Biochemist: The target is the odorant binding protein OBP17 from Cecidomyiini: MNGMKGLLIFAVLLNCFNGIYSSLSVEELTQMMTSFRVQCQAQTGASDDLIDGINVGQFPRDQNLMCYINCLLTMMRMIRKGKFNSELAVKNINMFLPEFMREEWLRGVAACKDHGEDIVDQCERIYSKIECFSRNNEHFIFP

The starting binder is a nanobody: DVQLQASGGGSVQAGGSLRLSCVASQNLLSIFKMGWYRQVPGSQRERVALIHKDATDLAGSVEGRFTISRDNAKNSIYLQMNNLKPEDSAVYYCRALYNGLYWGQGTQVTVSS

Structure prediction before any mutation:
């Protein structure tokens, strides 16, 4: 089952790479992120209440929630060698996000790319960066 | 296109209550976060409350006095404003954080001392 889900993600990326280029609609983005939510909840045990709270600015220090966020960024291919990769994030934003979201999301990446770098635990480090990002992006949402 | 209609404003004495309503033209409440904002002439708009699904957040200045809620059957969010103060006087706007360019029409709240 994991191989099929990986093949679907790669197939979408390959189609965009092969010259059929379009940004995702909000509905398509939401569906993709919902699939990632299912997978990352299964891996980490993060509760629905805690996950939904991040969209209204609630960032408690719950280990399952922190590792859930790390799982999401890993599935979005924004983590390299255990670290957030701002160049990959900028590339993916410009390639796949709906156009009206790009400027604010790019500003958020720029504001937060160095945030939390002194934190040793990977889940905590990534979570701290996403909290910073949420404060710098009014459209921030993980469906 | 998303269309938002805010209503329920009016004049009230300090200590009074009002309930604002915001009706969306389509079902946004399970997908996007929604918010209430207010503006006094000459100032920037200030976020008052935010809701996404059942998760809510209130600005510190209104916490304990205001409550945000939703009714999915009516595609509506509400702002219950209790113990109103003169400094709460403003035009109140609802907004869907789906598209950063659209604000619903505002509704005036005037609180007299």
């Amino acid at each position: 089952m994991n191989g099929m889900k990986g093949l679907l993600i790669f197939a979408v990326l390959l189609n965009c790479f092969n010259g059929i280029y379009s940004s995702l609609s909000v509905e398509e983005l939401t569906q993709m992120m919902t699939s990632f939510r299912v997978q990352c909840q299964a891996q980490t045990g993060a509760s629905d209440d805690l996950i939904d709270g991040i969209n209204v600015g609630q960032f408690p220090r719950d280990q399952n929630l922190m590792c859930y966020i790390n799982c999401l960024l890993t599935m979005m291919r924004m983590i390299r060698k255990g670290k957030f990769n701002s160049e990959l994030a900028v590339k993916n934003i410009n390639m796949f996000l709906p156009e009206f979201m790009r400027e604010e999301w790019l500003r958020g990446v720029a504001a937060c790319k160095d945030h939390g770098e002194d934190i040793v635990d990977q889940c905590e480090r990534i979570y701290s960066k996403i909290e910073c990002f949420s404060r710098n992006n009014e459209h921030f949402i993980f469906p | 296109d998303v269309q938002l209609q805010a209503s329920g404003g009016g004049s009230v004495q300090a200590g009074g209550s009002l309930r604002l309503s915001c009706v969306a033209s389509q079902n946004l409440l399970s997908i996007f976060k929604m918010g209430w904002y207010r503006q006094v002439p000459g100032s920037q708009r200030e976020r008052v409350a935010l809701i996404h699904k059942d998760a809510t957040d209130l600005a510190g200045s209104v916490e304990g006095r205001f409550t945000i809620s939703r009714d999915n059957a009516k595609n509506s969010i509400y702002l219950q404003m209790n113990n109103l103060k003169p400094e709460d006087s403003a035009v109140y706007y609802c907004r869907a954080l789906y598209n950063g360019l659209y604000w619903g029409q505002g509704t005036q709240v005037t609180v007299s001392s």

How does it sit?

Structural biologist: Nothing here is measured; structures and outcomes alike are computed predictions. Numbering runs sequentially along each chain, not by an antibody scheme. CDR2 lies against target Asp52, Asn55 and Val56. In CDR1, Lys33 hydrogen-bonds to the backbone of target Asn55 and Phe140, and in CDR3, Arg95 forms a salt bridge with target Glu138.

Biochemist: Taking that as the baseline, do I31F and K53R make a better or a worse binder?

Structural biologist: Neither; predicted binding is comparable, so the baseline stays. Phe31 rests against target Thr30, Met33 and Ile141, where isoleucine made little contact, and Arg53 keeps the salt bridge to target Asp52. Lost CDR3 contacts may offset the added packing.

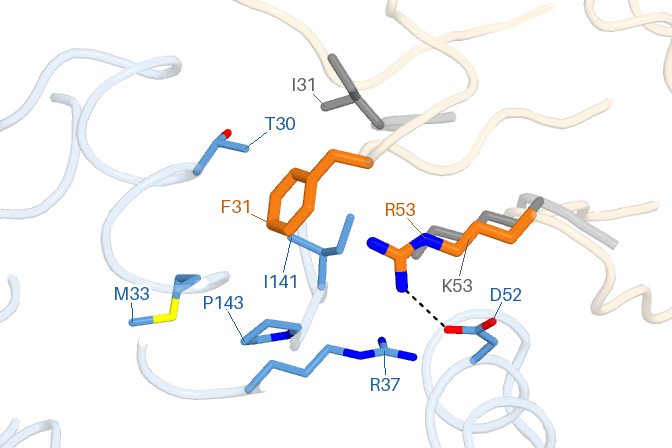
I31F and K53R near target Thr30, Met33, Asp52 and Ile141, with old side chains gray, new ones orange and target residues blue. Here and below, any dashes link polar atoms that lie close in one sampled model; the text counts only contacts that most of the models share.

Biochemist: Is H52K with L101D favourable for binding?

Structural biologist: Yes, the prediction is favourable, and this becomes the baseline. Leu101 had no steady contact, whereas Asp101 hydrogen-bonds to target His139, a natural partner for a carboxylate. Lys52 stays against target Asn55 but loses histidine's hydrogen bond. Asp101 looks the likelier contributor, though the changes come together.

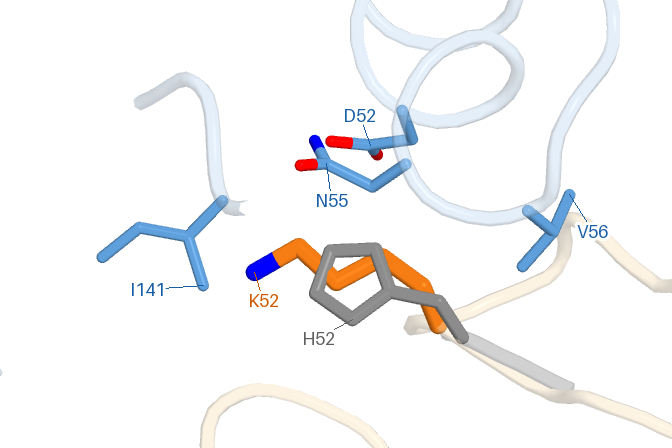
H52K beside target Asn55, Val56 and Ile141.

Biochemist: How would you characterise K33N?

Structural biologist: Predicted binding is impaired. Asn33 bonds to the backbone of target Glu138 instead of Asn55 and Phe140, the pose shifts, and binder Lys53 loses its salt bridge. Asparagine is probably too short to span the same gap.

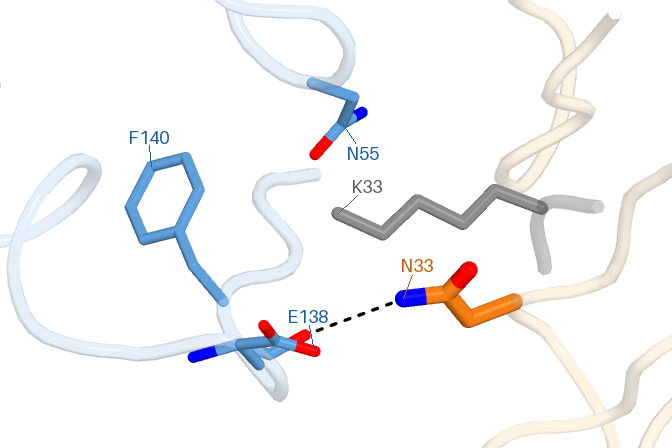
K33N with target Asn55, Glu138 and Phe140.

Biochemist: Would the K52I, D101F variant bind better or worse than the baseline?

Structural biologist: Far worse, as modelled. Ile52 still meets target Asn55. Phe101 lies against target Phe100 and His139 but cannot make aspartate's hydrogen bond, suggesting that nonpolar contact is a poor substitute.

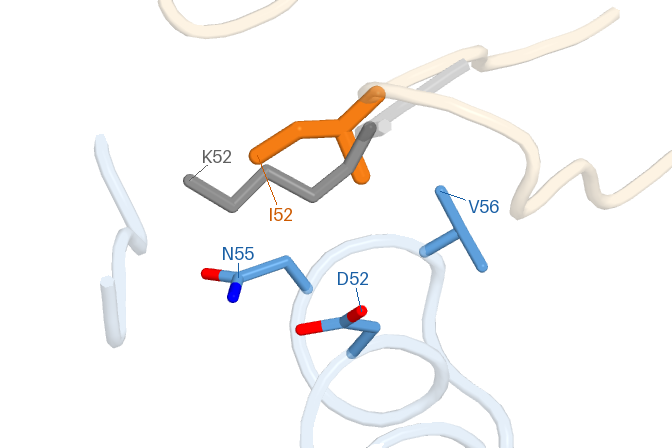
K52I beside target Asp52, Asn55 and Val56.

Biochemist: Is a variant with K33R, K52H, L58Y and D101L worth pursuing?

Structural biologist: No, it is expected to bind far worse. His52 regains its hydrogen bond to target Asn55, but Arg33 switches to the backbone of target Glu138, and Leu101 lets go of target His139. Binder position 58 has no steady contact either way. The blame could be shared.

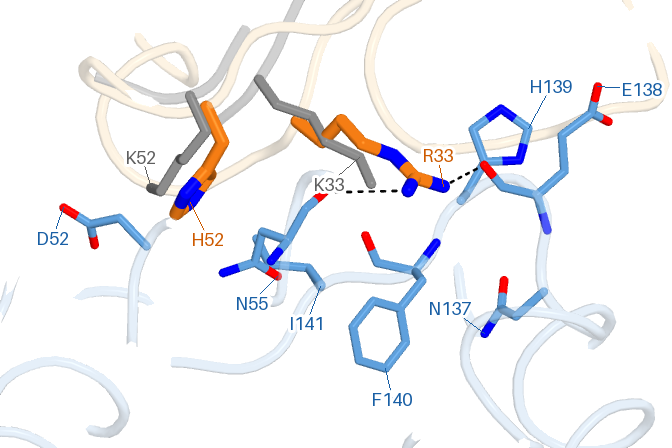
K52H and K33R among target Asn55, Glu138, Phe140 and Ile141.

Biochemist: Does D57N give a better or a worse binder?

Structural biologist: A better one in the prediction, and it is carried forward. Asn57 keeps aspartate's contact with target Val56 and adds a hydrogen bond to its backbone. An amide can donate a hydrogen bond where a carboxylate cannot, which plausibly explains the gain.

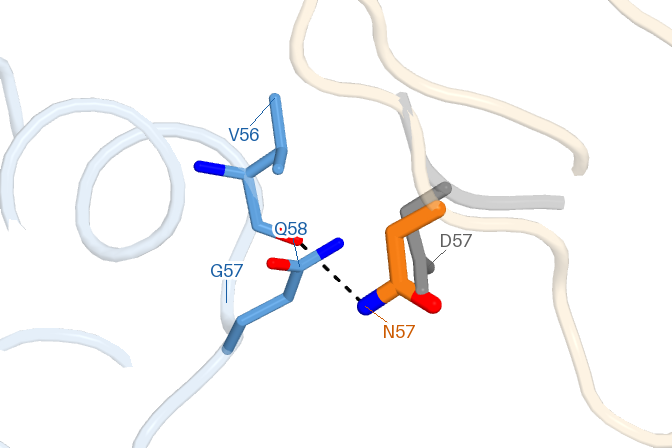
D57N beside target Val56, Gly57 and Gln58.

Biochemist: Are K52H, D54S, N57D and D101L favourable together?

Structural biologist: No, they are predicted to be strongly unfavourable. The reversions at binder positions 57 and 101 remove the hydrogen bonds to target Val56 and His139. His52 bonds to target Asn55, and Ser54 grazes target Asp49 and Asp52, apparently too little to compensate.

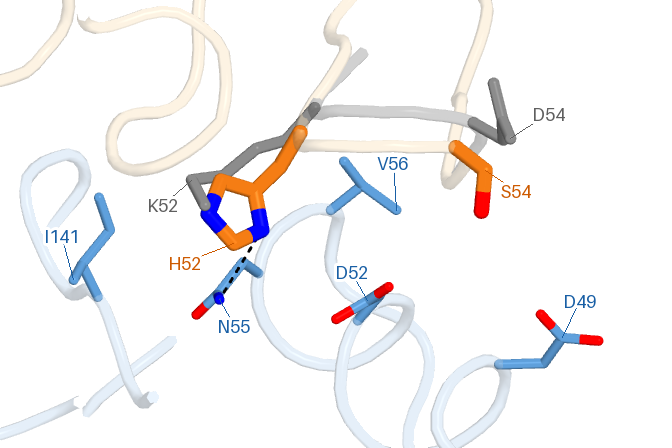
K52H and D54S near target Asp49, Asp52 and Asn55.

Biochemist: What is the outcome of K33S, K53R, N57V and Y98I?

Structural biologist: Computed binding is severely impaired. The variant cannot be placed reliably on the target, so its contacts are unknown. It gives up the Lys33 and Asn57 side chains, which held the target backbone, but that explanation is only an inference.

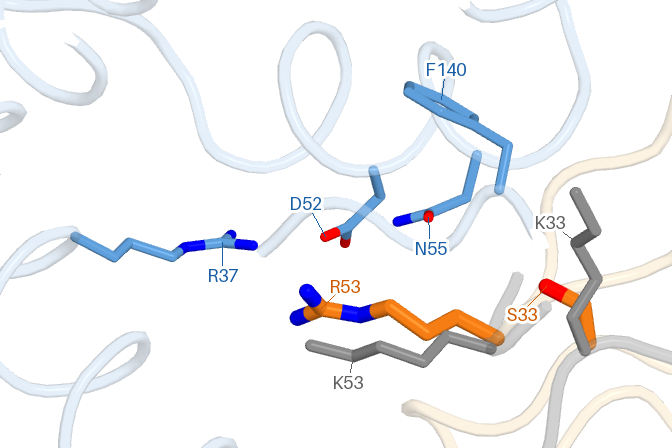
K53R and K33S, laid onto the earlier design's pose, near target Arg37, Asp52, Asn55 and Phe140.

Biochemist: Would I51Y with Y98R bind better or worse than the baseline?

Structural biologist: Worse, by prediction. Tyr98 rested on target Val26, whereas Arg98 only skims target Val26, Glu27 and Phe100. Binder position 51 hardly reaches target Val56 with either side chain. Binder Leu97 also loses target His139 and Ile141, so looser CDR3 packing may contribute.

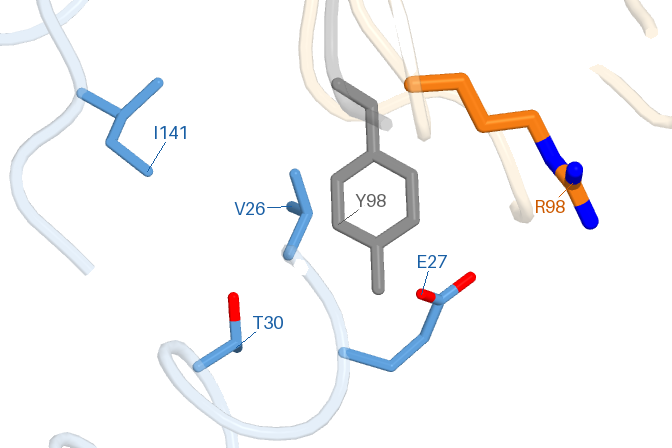
Y98R near target Val26, Glu27 and Thr30.

Biochemist: Is K33T with N57F worth pursuing?

Structural biologist: No, modelled binding is far worse. Thr33 merely brushes target Asn55 and Val56, and Phe57 touches that valine without bonding to it. Both positions lose their hydrogen bonds to the target backbone, and either loss could matter.

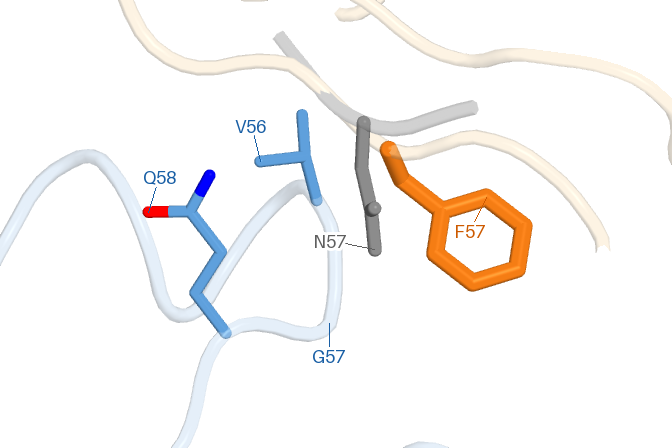
N57F beside target Val56, Gly57 and Gln58.

Biochemist: Do L50I, Y98K, N99V and G100V make the binder better or worse?

Structural biologist: Much worse, the prediction says. Ile50 stays on target Val56, Lys98 meets target Thr30 instead of Val26, and the valines add packing with target Leu29, Phe100 and Met101. Binder Lys52 gains a salt bridge to target Asp52, but Arg95 loses its own to target Glu138, possibly a poor trade.

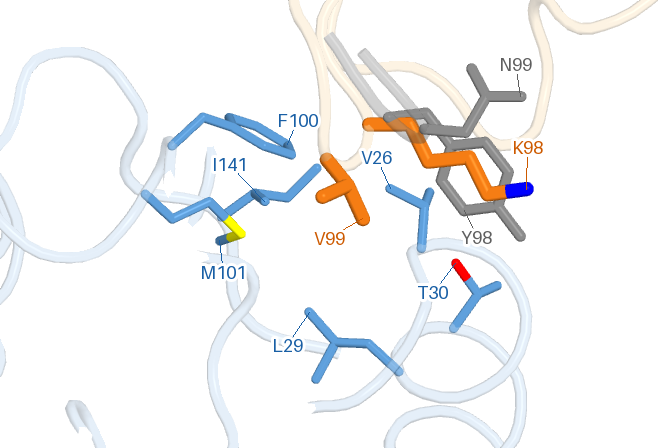
N99V and Y98K near target Val26, Leu29, Thr30 and Met101, with the old binder laid onto the new pose.

Biochemist: Is the combination of K33R, K52H, T56I and L58Y favourable?

Structural biologist: Yes, it is computed to be, and it becomes the baseline. Arg33 keeps the backbone bonds to target Asn55 and Phe140, and His52 adds a hydrogen bond to that asparagine. Ile56 preserves a backbone bond to target Gln58, while Tyr58 has no steady partner. K33R, K52H and L58Y fared badly alongside D101L, which points to Asp101, although that variant also differs at binder positions 56 and 57.

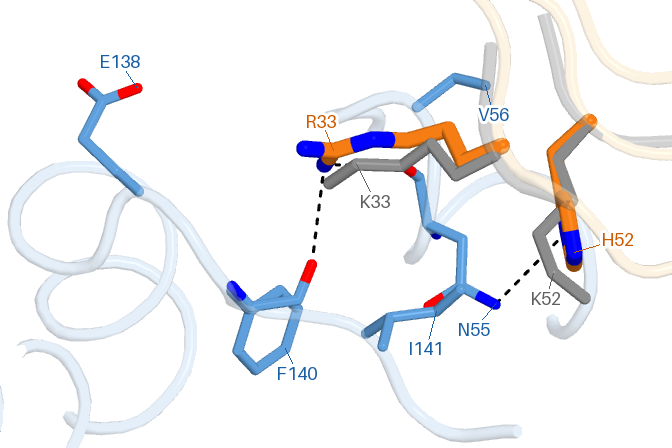
K33R and K52H with target Asn55, Val56 and Phe140.

Biochemist: How would you characterise F32Y with Y98N?

Structural biologist: Predicted binding improves, and both changes are kept. Phe32 had no steady contact in the baseline, but Tyr32 nestles against target Val26, Asn55 and Ile141 and hydrogen-bonds to the asparagine. Asn98 gives up tyrosine's hold on target Val26 and Thr30, while binder Asn99 gains a bond to that valine's backbone. The new hydroxyl may anchor the ring, though neither change is isolated.

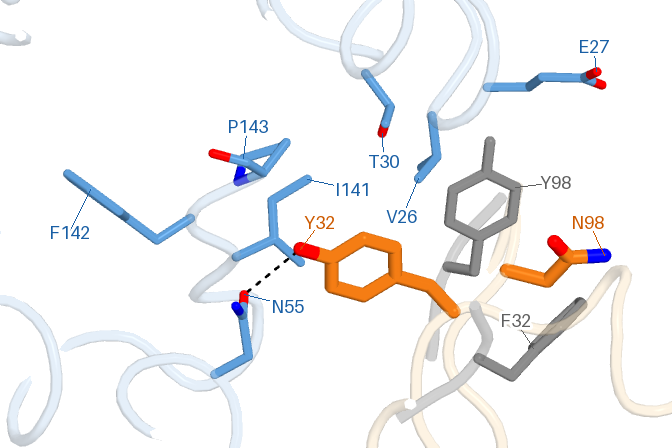
F32Y and Y98N among target Val26, Thr30, Asn55 and Ile141.

Biochemist: Would Y32T with N99T bind better or worse than that baseline?

Structural biologist: It is expected to bind far worse. Thr32 loses tyrosine's contacts, presumably for lack of reach. Thr99 still touches target Val26 but no longer bonds to its backbone.

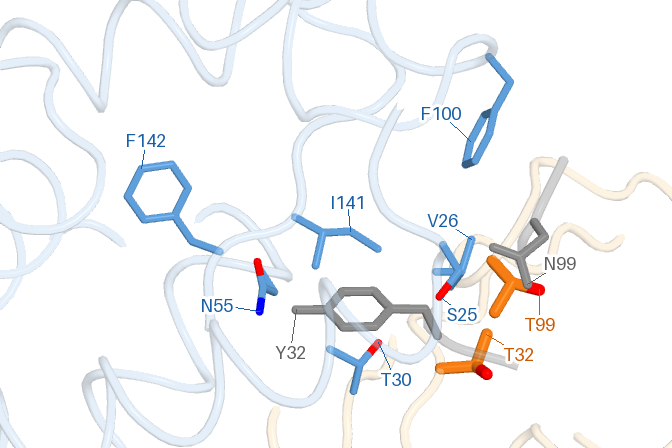
Y32T and N99T near target Ser25, Val26, Asn55 and Ile141.

Biochemist: Is Y32S with N57K worth pursuing?

Structural biologist: No, predicted binding falls sharply. Ser32 makes none of the ring's contacts, and Lys57 bonds to the backbone of target Gly57 instead of Val56. Binder Arg33 and Asn99 also lose their bonds to target Asn55 and Val26, respectively, so the disturbance seems to spread.

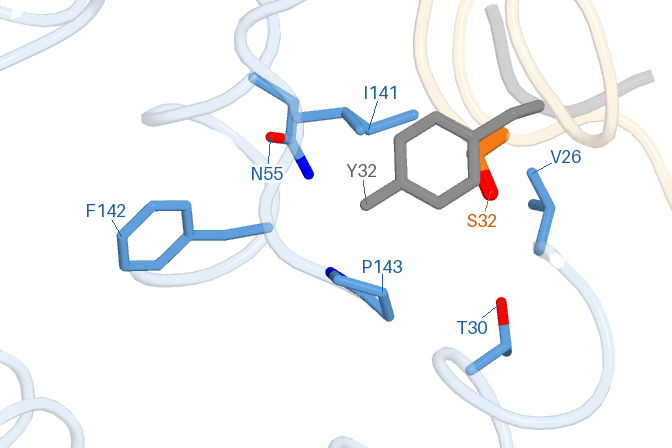
Y32S near target Val26, Asn55 and Ile141.

Biochemist: Do L50I, I56V, R95Y and L97S yield a better or a worse binder?

Structural biologist: A far worse one, as modelled. Ile50 and Val56 of the binder preserve the old contacts. Neutral Tyr95, however, cannot form the salt bridge with target Glu138, and small Ser97 loses leucine's packing against target Phos100 and His139, making the CDR3 changes the likelier causes.

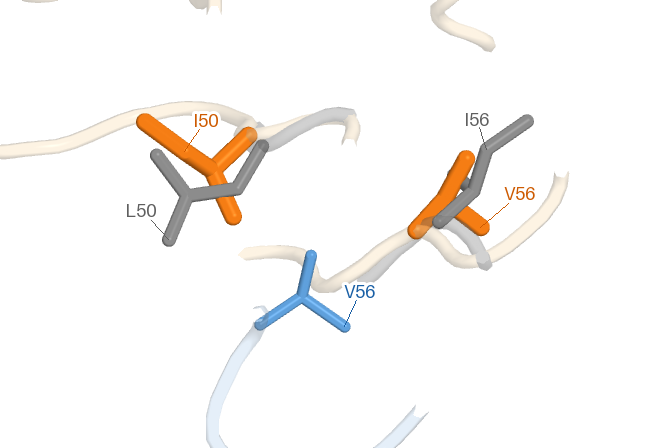
I56V and L50I beside target Val56.

Biochemist: By Phos100, do you mean target Phe100? And which design is best overall?

Structural biologist: Yes, Phe100. The best carries F32Y, K33R, T56I, D57N, L58Y, Y98N and L101D. It is predicted to bind far better than the start, with a confidently modelled interface: DVQLQASGGGSVQAGGSLRLSCVASQNLLSIYRMGWYRQVPGSQRERVALIHKDAINYAGSVEGRFTISRDNAKNSIYLQMNNLKPEDSAVYYCRALNNGDYWGQGTQVTVSS

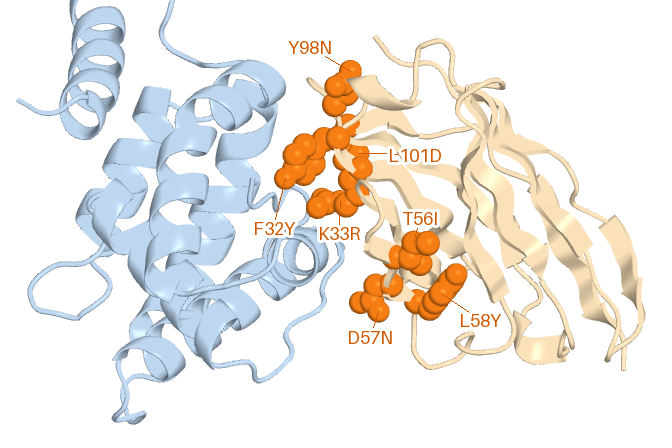
The whole final complex, with the target pale blue, the binder pale orange and side chains that differ from the start as orange spheres.

Biochemist: What does this target want from a binder?

Structural biologist: The predictions favour hydrogen bonds to its exposed backbone: a long, positive lysine or arginine at binder position 33 for target Asn55 and Phe140, and asparagine at 57 for target Val56. Single changes support both positions.

Combined changes suggest the rest: Tyr32 to pack and hydrogen-bond at target Asn55, Asp101 for target His139, Arg95 for target Glu138, Asn99 for the backbone of target Val26, and nonpolar Leu97 against target Phe100 and His139. The predictions argue against shortening binder residues 32 or 33, and against trading the polar side chains at 57, 95 or 101 for hydrophobic ones, even when those add packing.